Student: A phenylalanine on a loop marks this site on the type 1 fimbrial protein from Pseudomonadaceae.

Target: MNKVLITGLLSALAATPAFAYDAQVEINGMVLTESCTINGSGTAPVPINVPMSSINKNALNKVGDWALNTPFKLSLTNCPDSVKIVWEKMANVDGSTGALVNTVAGTNAQIRVLDDTFTPINMNADVGRIVTGGSAELTYYGQYYAKVVPVVPGEIKTFGYITLQY

Starting minibinder: MRIEAVPQFAFLNDGIDALIVVEVQHIDDETDEILSVENFQRKIIGGNPTEEELEERAEEFAEAIDALVRQ

A model of the two together, with the target as the first chain:
């Protein structure tokens, strides 16, 4: 009897199905007594859409070039006295840049997320930001970034996740 | 083609300093595509600038950069 592992071995190995449990260890990283309201929503996950203006590939013609700091905000209310905001490492996070990789067919440009000092957040190792006082408004920026050149033109769609740690 | 100078600012060093960034965008009038960009920065050291002061100074810097790039 083969155990089917429901784990993030990335990019799909087809697994044979079907098992019954004798034991399963679940590790869940969230314990909430109270949760913040995020952008007026009490229901998680809260979607935040950051539409970015189109750019020509010539705006990104050298390695390390970047364009457009497109702001977006997290408005936190009804929080506990202290909450930690962490950007998660996901499969679409580039291991060297810490930036978001395109998830659709299209450009090889990346999206960096900047904090409110215009510093790129390395999502491989975000230490997080502690907010106190029960409410806050956090500004971040989405930014086009050239990890490699030439940048191939095309669509970009990507995503990042924020976890609130209490 | 049109040129737009877009200012932004950030507080640094616990609000003691600040950074102003202006992105100059060259935009295709027919498509609204951003054809190229150039970024300019000015760091303000000390003075604990307020948000209102930075809004004003960022707009002033953007106007100066806009005038410069149109020469």

How do they meet?

Tutor: The binder uses three strands. The first two cover that phenylalanine, target Phe118, while the third pairs with the backbone of target Asn56 and reaches target Trp66. Every structure and outcome here is a computed prediction, not a measurement. Residues belong to the binder unless I assign them to the target.

Student: What does His26Tyr/Leu35Met do?

Tutor: His26, on strand two, has no steady target contact; Leu35, on strand three, grazes target Asn56, Asn58 and Ala59. The pair scores above the start and becomes the reference, the best design so far, on which further edits build. Met35 rests against target Asn56, Gln8 gains a hydrogen bond to target Asn69, and Tyr26 makes no lasting contact. Flexible methionine may fit better, though neither edit is isolated.

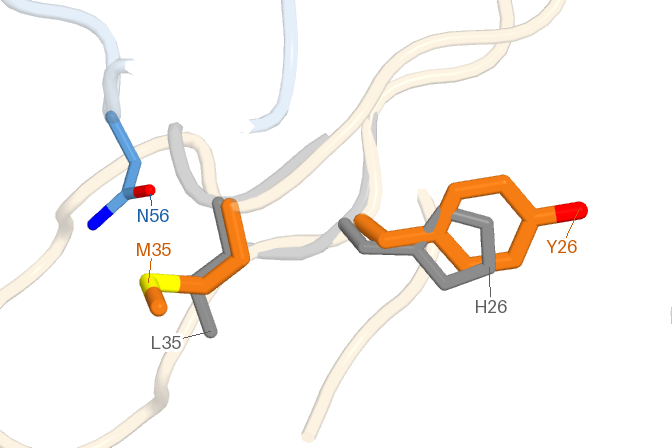
Leu35Met and His26Tyr with target Asn56, showing old side chains in gray, new ones in orange and target residues in blue. The close-ups each come from a single predicted structure, whose polar contacts are dashed; a bond that most other predictions lack is treated as absent in the text.

Student: And Val21Ile/Glu23Gln?

Tutor: On strand two, Val21 touches target Phe118, while Glu23 lies against target Ala67 and Leu68, hydrogen-bonding to the latter's backbone. This trial is predicted to stabilize the complex, and both edits stay. Ile21 spans target Trp66 and Phe118, Gln23 keeps the bond, and Asn39 gains one to the backbone of target Trp66. A larger hydrophobe between the rings may help, as may losing a charge.

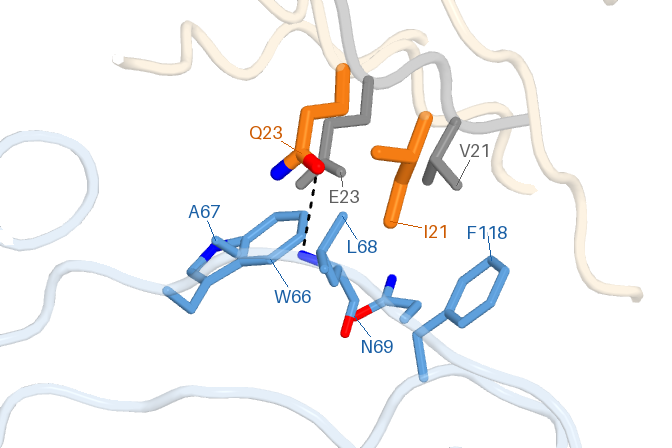
Glu23Gln and Val21Ile with target Trp66, Leu68 and Phe118.

Student: What about Gln8Lys/Leu12Val/Asn39Met?

Tutor: On strand one, Gln8 bonds to target Asn69 and touches target Phe118, and Leu12 meets target Thr117. On strand three, Asn39 contacts target Trp66 and bonds to its backbone. The variant ranks far worse than the reference. It has no reliable placement, so blaming lost amide hydrogen bonds is a guess.

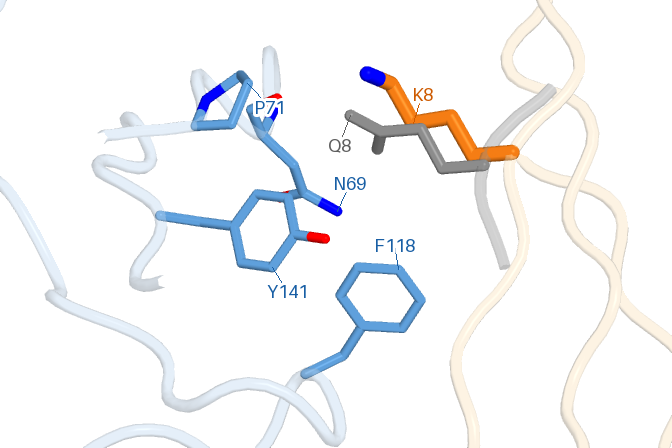
Gln8Lys overlaid on the reference pose, with target Asn69 and Phe118.

Student: How does Glu33Val/Asn39Arg/Arg42Lys fare?

Tutor: All lie on strand three: Glu33 bonds to target Asn56, Asn39 to target Trp66, and Arg42 has no steady partner. The calculation favors the set, making it the reference. Val33 lies along target Ser54, Ile55 and Asn56, and Ile34 adds a backbone bond to target Ser54. Arg39 adds a salt bridge with target Asp65 and a bond to the backbone of target Ala59; Lys42 stays free. Valine's preference for strands may extend the backbone pairing.

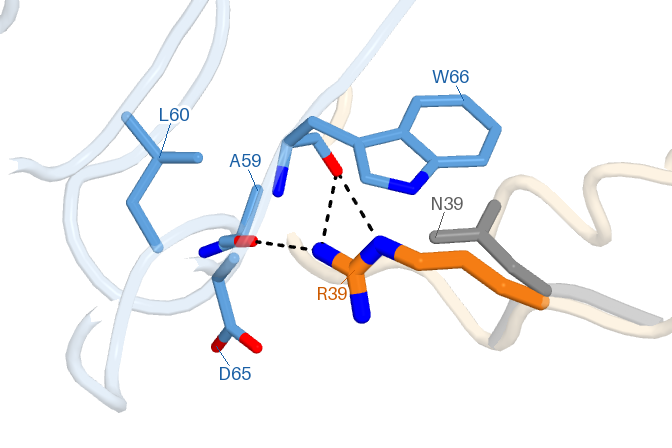
Asn39Arg with target Ala59, Asp65 and Trp66.

Student: What happens with Ala10Glu/Gln23Ser/Arg39Trp?

Tutor: Ala10, on strand one, sits against target Thr117 and Phe118, Gln23 bonds to target Leu68, and Arg39 pairs with target Asp65. The combination is computed to be highly unfavorable. No dependable pose emerges; a charge beside the phenylalanine or lost polar contacts could be responsible.

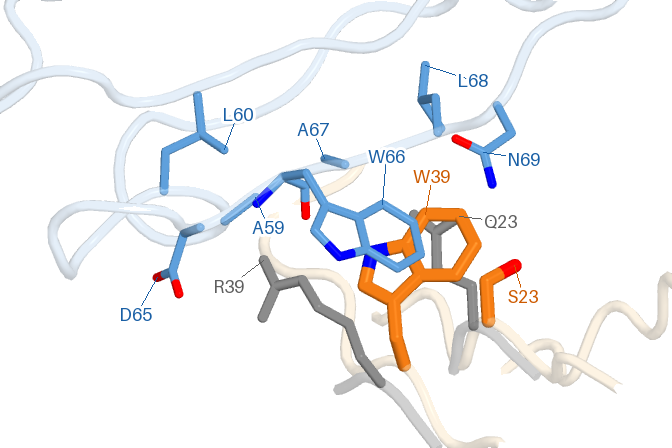
Arg39Trp and Gln23Ser overlaid on the reference pose, with target Asp65, Trp66 and Leu68.

Student: And going back with Ile21Val/Arg39Asn?

Tutor: Ile21 now touches target Phe118, and Arg39 engages target Ala59, Asp65 and Trp66. The reversal scores below the reference. Val21 reaches both aromatic rings, while Asn39 retains only target Trp66. Either the smaller hydrophobe or arginine's lost contacts might matter.

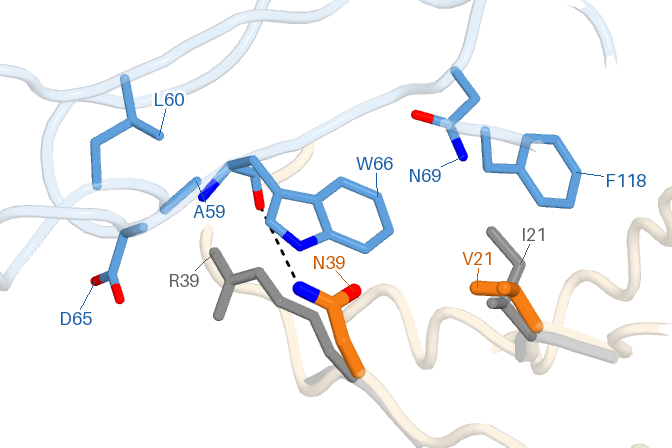
Arg39Asn and Ile21Val with target Asp65, Trp66 and Phe118.

Student: What of Gln23Glu/Val33Glu/Met35Leu?

Tutor: Gln23 contacts target Trp66 through Leu68, Val33 target Ser54 through Asn56, and Met35 target Asn56. Restoring the originals is predicted to destabilize the complex greatly. Glu23 keeps its hydrogen bond and Glu33 bonds to target Asn56, but Leu35 only skims the surface, and Ile34 loses its bond to target Ser54. Shorter pairing and added negative charge are both plausible causes.

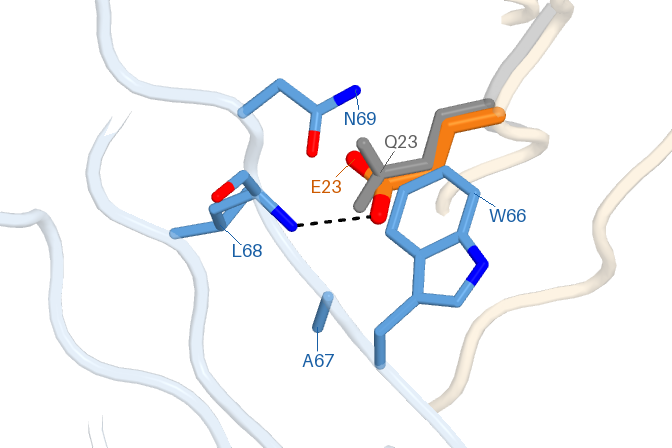
Gln23Glu with target Trp66, Ala67 and Leu68.

Student: How about Phe11Ala/Met35Arg?

Tutor: Phe11, on strand one, brushes target Asp116 and Thr117; Met35 leans on target Asn56. This trial scores far below the reference. Both new residues make only glancing contact, and Gln23 leaves target Trp66. Methionine's packing may be missed, or phenylalanine may support the binder's own fold.

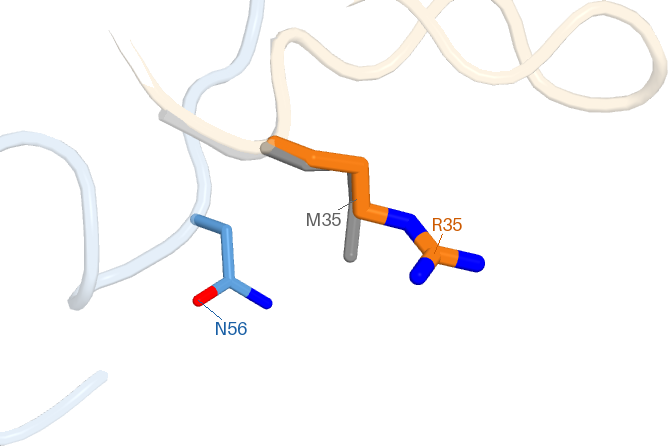
Met35Arg with target Asn56.

Student: And Leu12Gln/Ile34Asn?

Tutor: Leu12 touches target Thr117, and Ile34's side chain meets target Ile55 and Leu68. The variant ranks about level with the reference, which stays. Gln12 bonds to the backbone of target Thr117. Asn34 preserves the pairing and adds a bond to target Ser54, while Gln25 takes over contact with target Leu68. New polar bonds may offset lost hydrophobic contact.

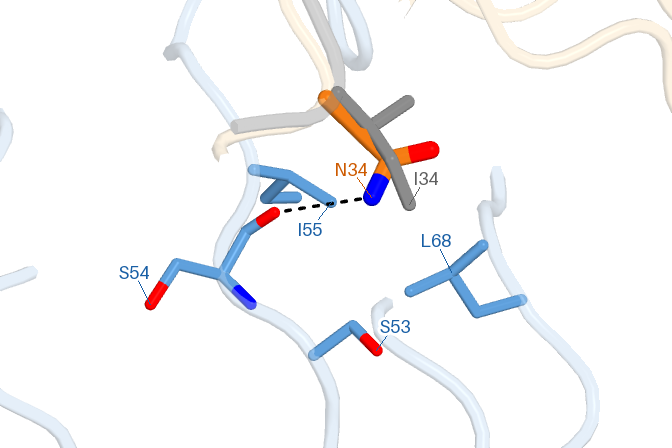
Ile34Asn with target Ser54, Ile55 and Leu68.

Student: What does Phe11Tyr/Leu19Arg/Ile21Ser do?

Tutor: Phe11 skims target Asp116 and Thr117. On strand two, Leu19 grazes target Phe118 and Ile21 presses against it. The calculation strongly disfavors these edits and cannot place the binder with confidence. Polar side chains probably make a poor cover for that ring.

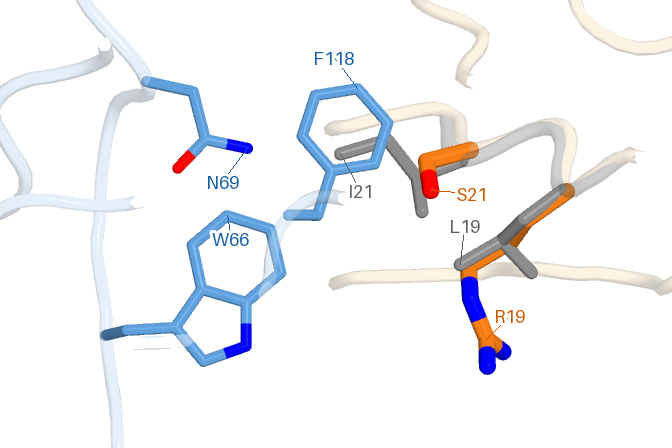
Ile21Ser and Leu19Arg overlaid on the reference pose, with target Trp66 and Phe118.

Student: And Leu12Arg/Val33Thr?

Tutor: Leu12 rests on target Thr117, and Val33 on target Ser54, Ile55 and Asn56. The pair ranks worse. Arg12 keeps its contact and adds a backbone bond, whereas Thr33 retains only target Ile55. That suggests a cost to replacing a valine methyl with a hydroxyl, though arginine may contribute.

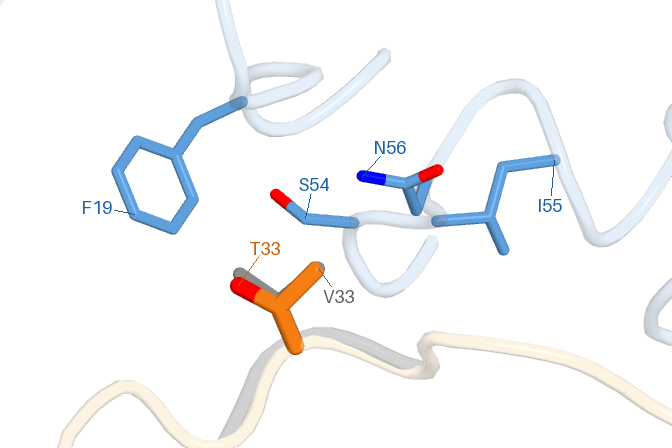
Val33Thr with target Ser54, Ile55 and Asn56.

Student: What about Gln8Lys/Ile34Met?

Tutor: Gln8 bonds to target Asn69, and Ile34 pairs with target Ser54 and Asn56. A large destabilization is predicted. Lys8 touches target Asn69 and Phe118 without hydrogen bonds, and Met34 loses the bond to target Ser54. Unlike glutamine, lysine's side chain cannot accept a hydrogen bond, which may be part of the reason.

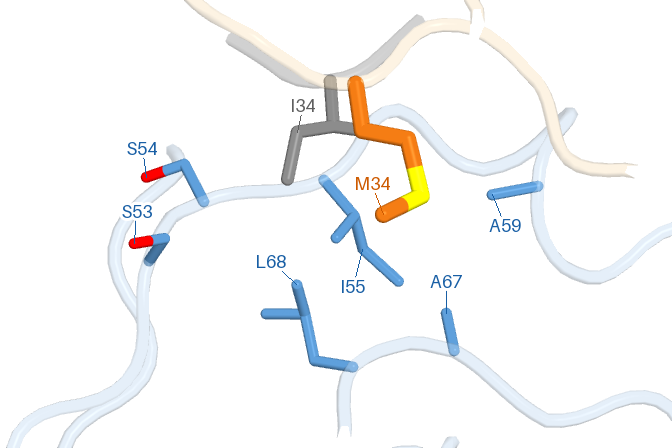
Ile34Met with target Ser54, Ile55 and Leu68.

Student: How does Gln23His/Ile34Leu compare?

Tutor: Gln23 bonds to the backbone of target Leu68, and Ile34 nestles against target Ile55 and Leu68. The variant ranks far worse. Leu34 keeps isoleucine's contacts, while His23 touches target Trp66 through Leu68 but makes no bond, so the rigid ring is the likelier cause.

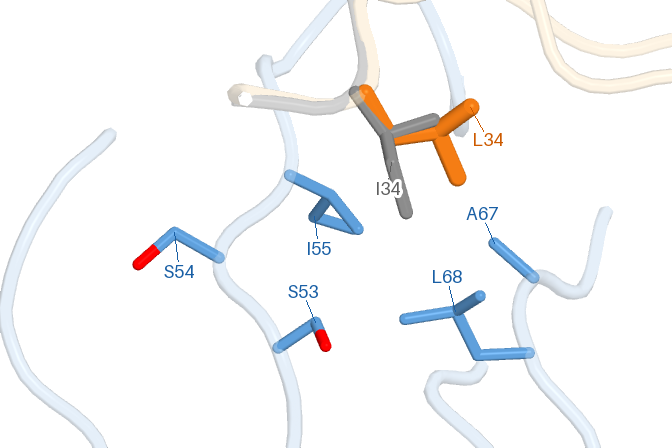
Ile34Leu with target Ser54, Ile55 and Leu68.

Student: And Gln23His/Asp32Ala/Ile34Val?

Tutor: Gln23 and Ile34 start with those same contacts; Asp32, on strand three, just reaches target Ser54. This set is computed to be very unfavorable. Val34 preserves pairing and packing, Ala32 has no steady contact, and His23 again lacks the bond. Suspicion of histidine grows, although it never appears alone.

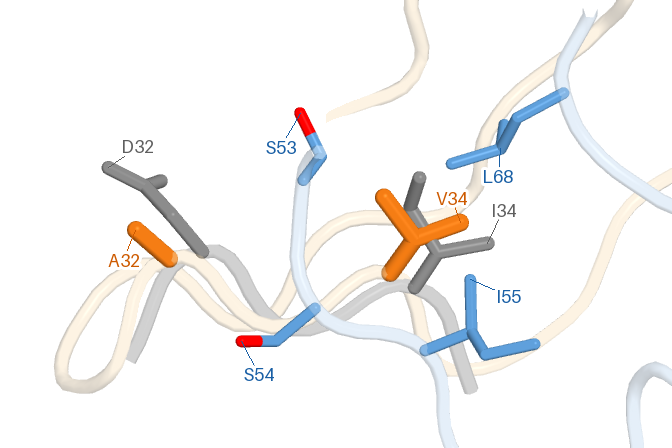
Ile34Val and Asp32Ala with target Ser54, Ile55 and Leu68.

Student: What happens with Phe9Val/Gln23Trp/Met35His?

Tutor: Phe9, on strand one, lightly touches target Phe118 and Tyr141, Gln23 bonds to target Leu68, and Met35 meets target Asn56. The trial scores far below the reference. With no trustworthy pose, contacts cannot explain it, though tryptophan may be too bulky here.

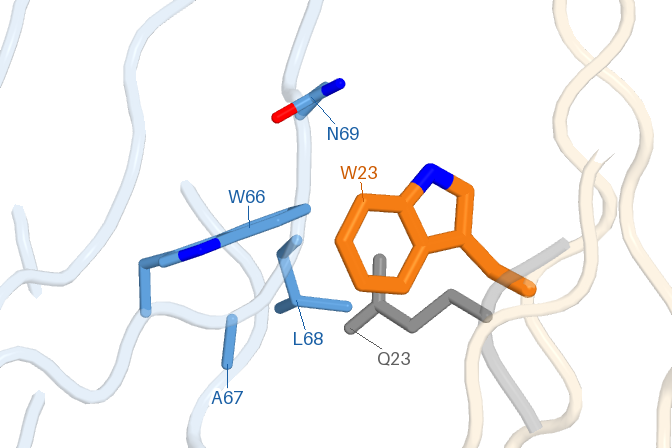
Gln23Trp overlaid on the reference pose, with target Trp66, Ala67 and Leu68.

Student: What about Leu12Gln/Ser36Asp/Arg39Thr?

Tutor: Leu12 touches target Thr117, Ser36 on strand three grazes target Asn58 and Ala59, and Arg39 engages target Ala59, Asp65 and Trp66. The variant ranks better and becomes the reference. Gln12 bonds to the backbone of target Thr117, Asp36 remains peripheral, and Thr39 simply rests on target Trp66. Leu19, Gln25 and Val37 settle against target Phe118, Leu68 and Ala67, respectively. Broader packing may outweigh the lost salt bridge, but no single edit can take the credit.

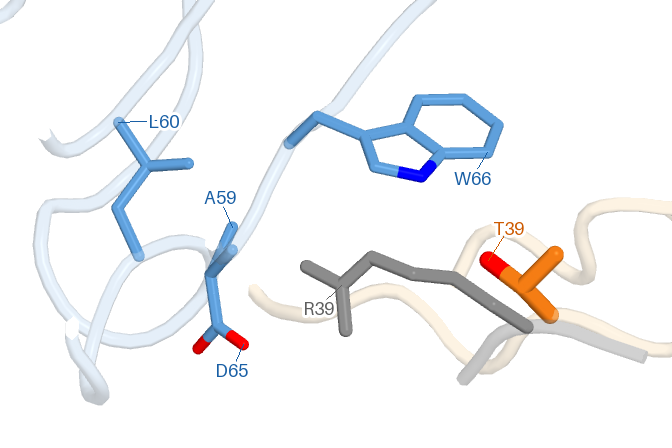
Arg39Thr with target Ala59, Asp65 and Trp66.

Student: Which design is best overall?

Tutor: That one, which ranks far better than the start and has a confidently predicted interface. It carries Leu12Gln/Val21Ile/Glu23Gln/His26Tyr/Glu33Val/Leu35Met/Ser36Asp/Asn39Thr/Arg42Lys.

Its sequence is: MRIEAVPQFAFQNDGIDALIIVQVQYIDDETDVIMDVETFQKKIIGGNPTEEELEERAEEFAEAIDALVRQ

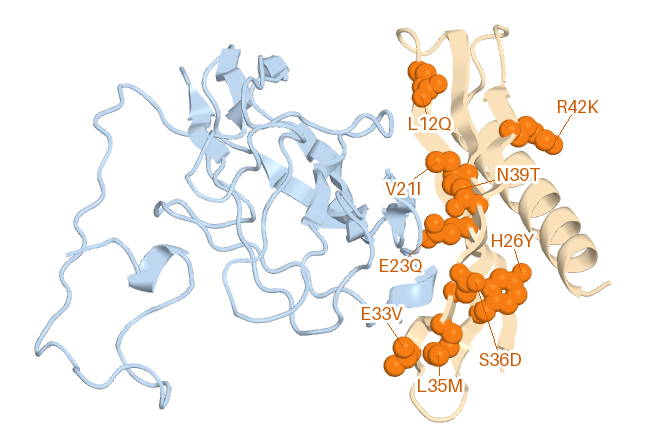
The whole final complex, with the target pale blue, the binder pale orange and side chains that differ from the start as orange spheres.

Student: So what does this target want from a binder?

Tutor: The edits come in groups, so each preference is an inference. The predictions favor a nonpolar cover for target Phe118, supplied by Ala10, Leu19 and Ile21. Beside it, they favor glutamines at positions 8 and 23, bonding to target Asn69 and the backbone of target Leu68. A glutamine at 12 can reach the backbone of target Thr117.

Along strand three, they favor backbone pairing between position 34 and target Ser54 and Asn56, flanked by nonpolar Val33 and Met35. Isoleucine serves at 34, though asparagine appears tolerated. Val37 covers target Ala59 and Ala67, and position 39 should meet target Trp66, with a salt bridge optional.

The designs to avoid, by these predictions, put charged or small polar residues in the cover over target Phe118, lysine at 8, a ring at 23, glutamate or threonine at 33, or arginine at 35.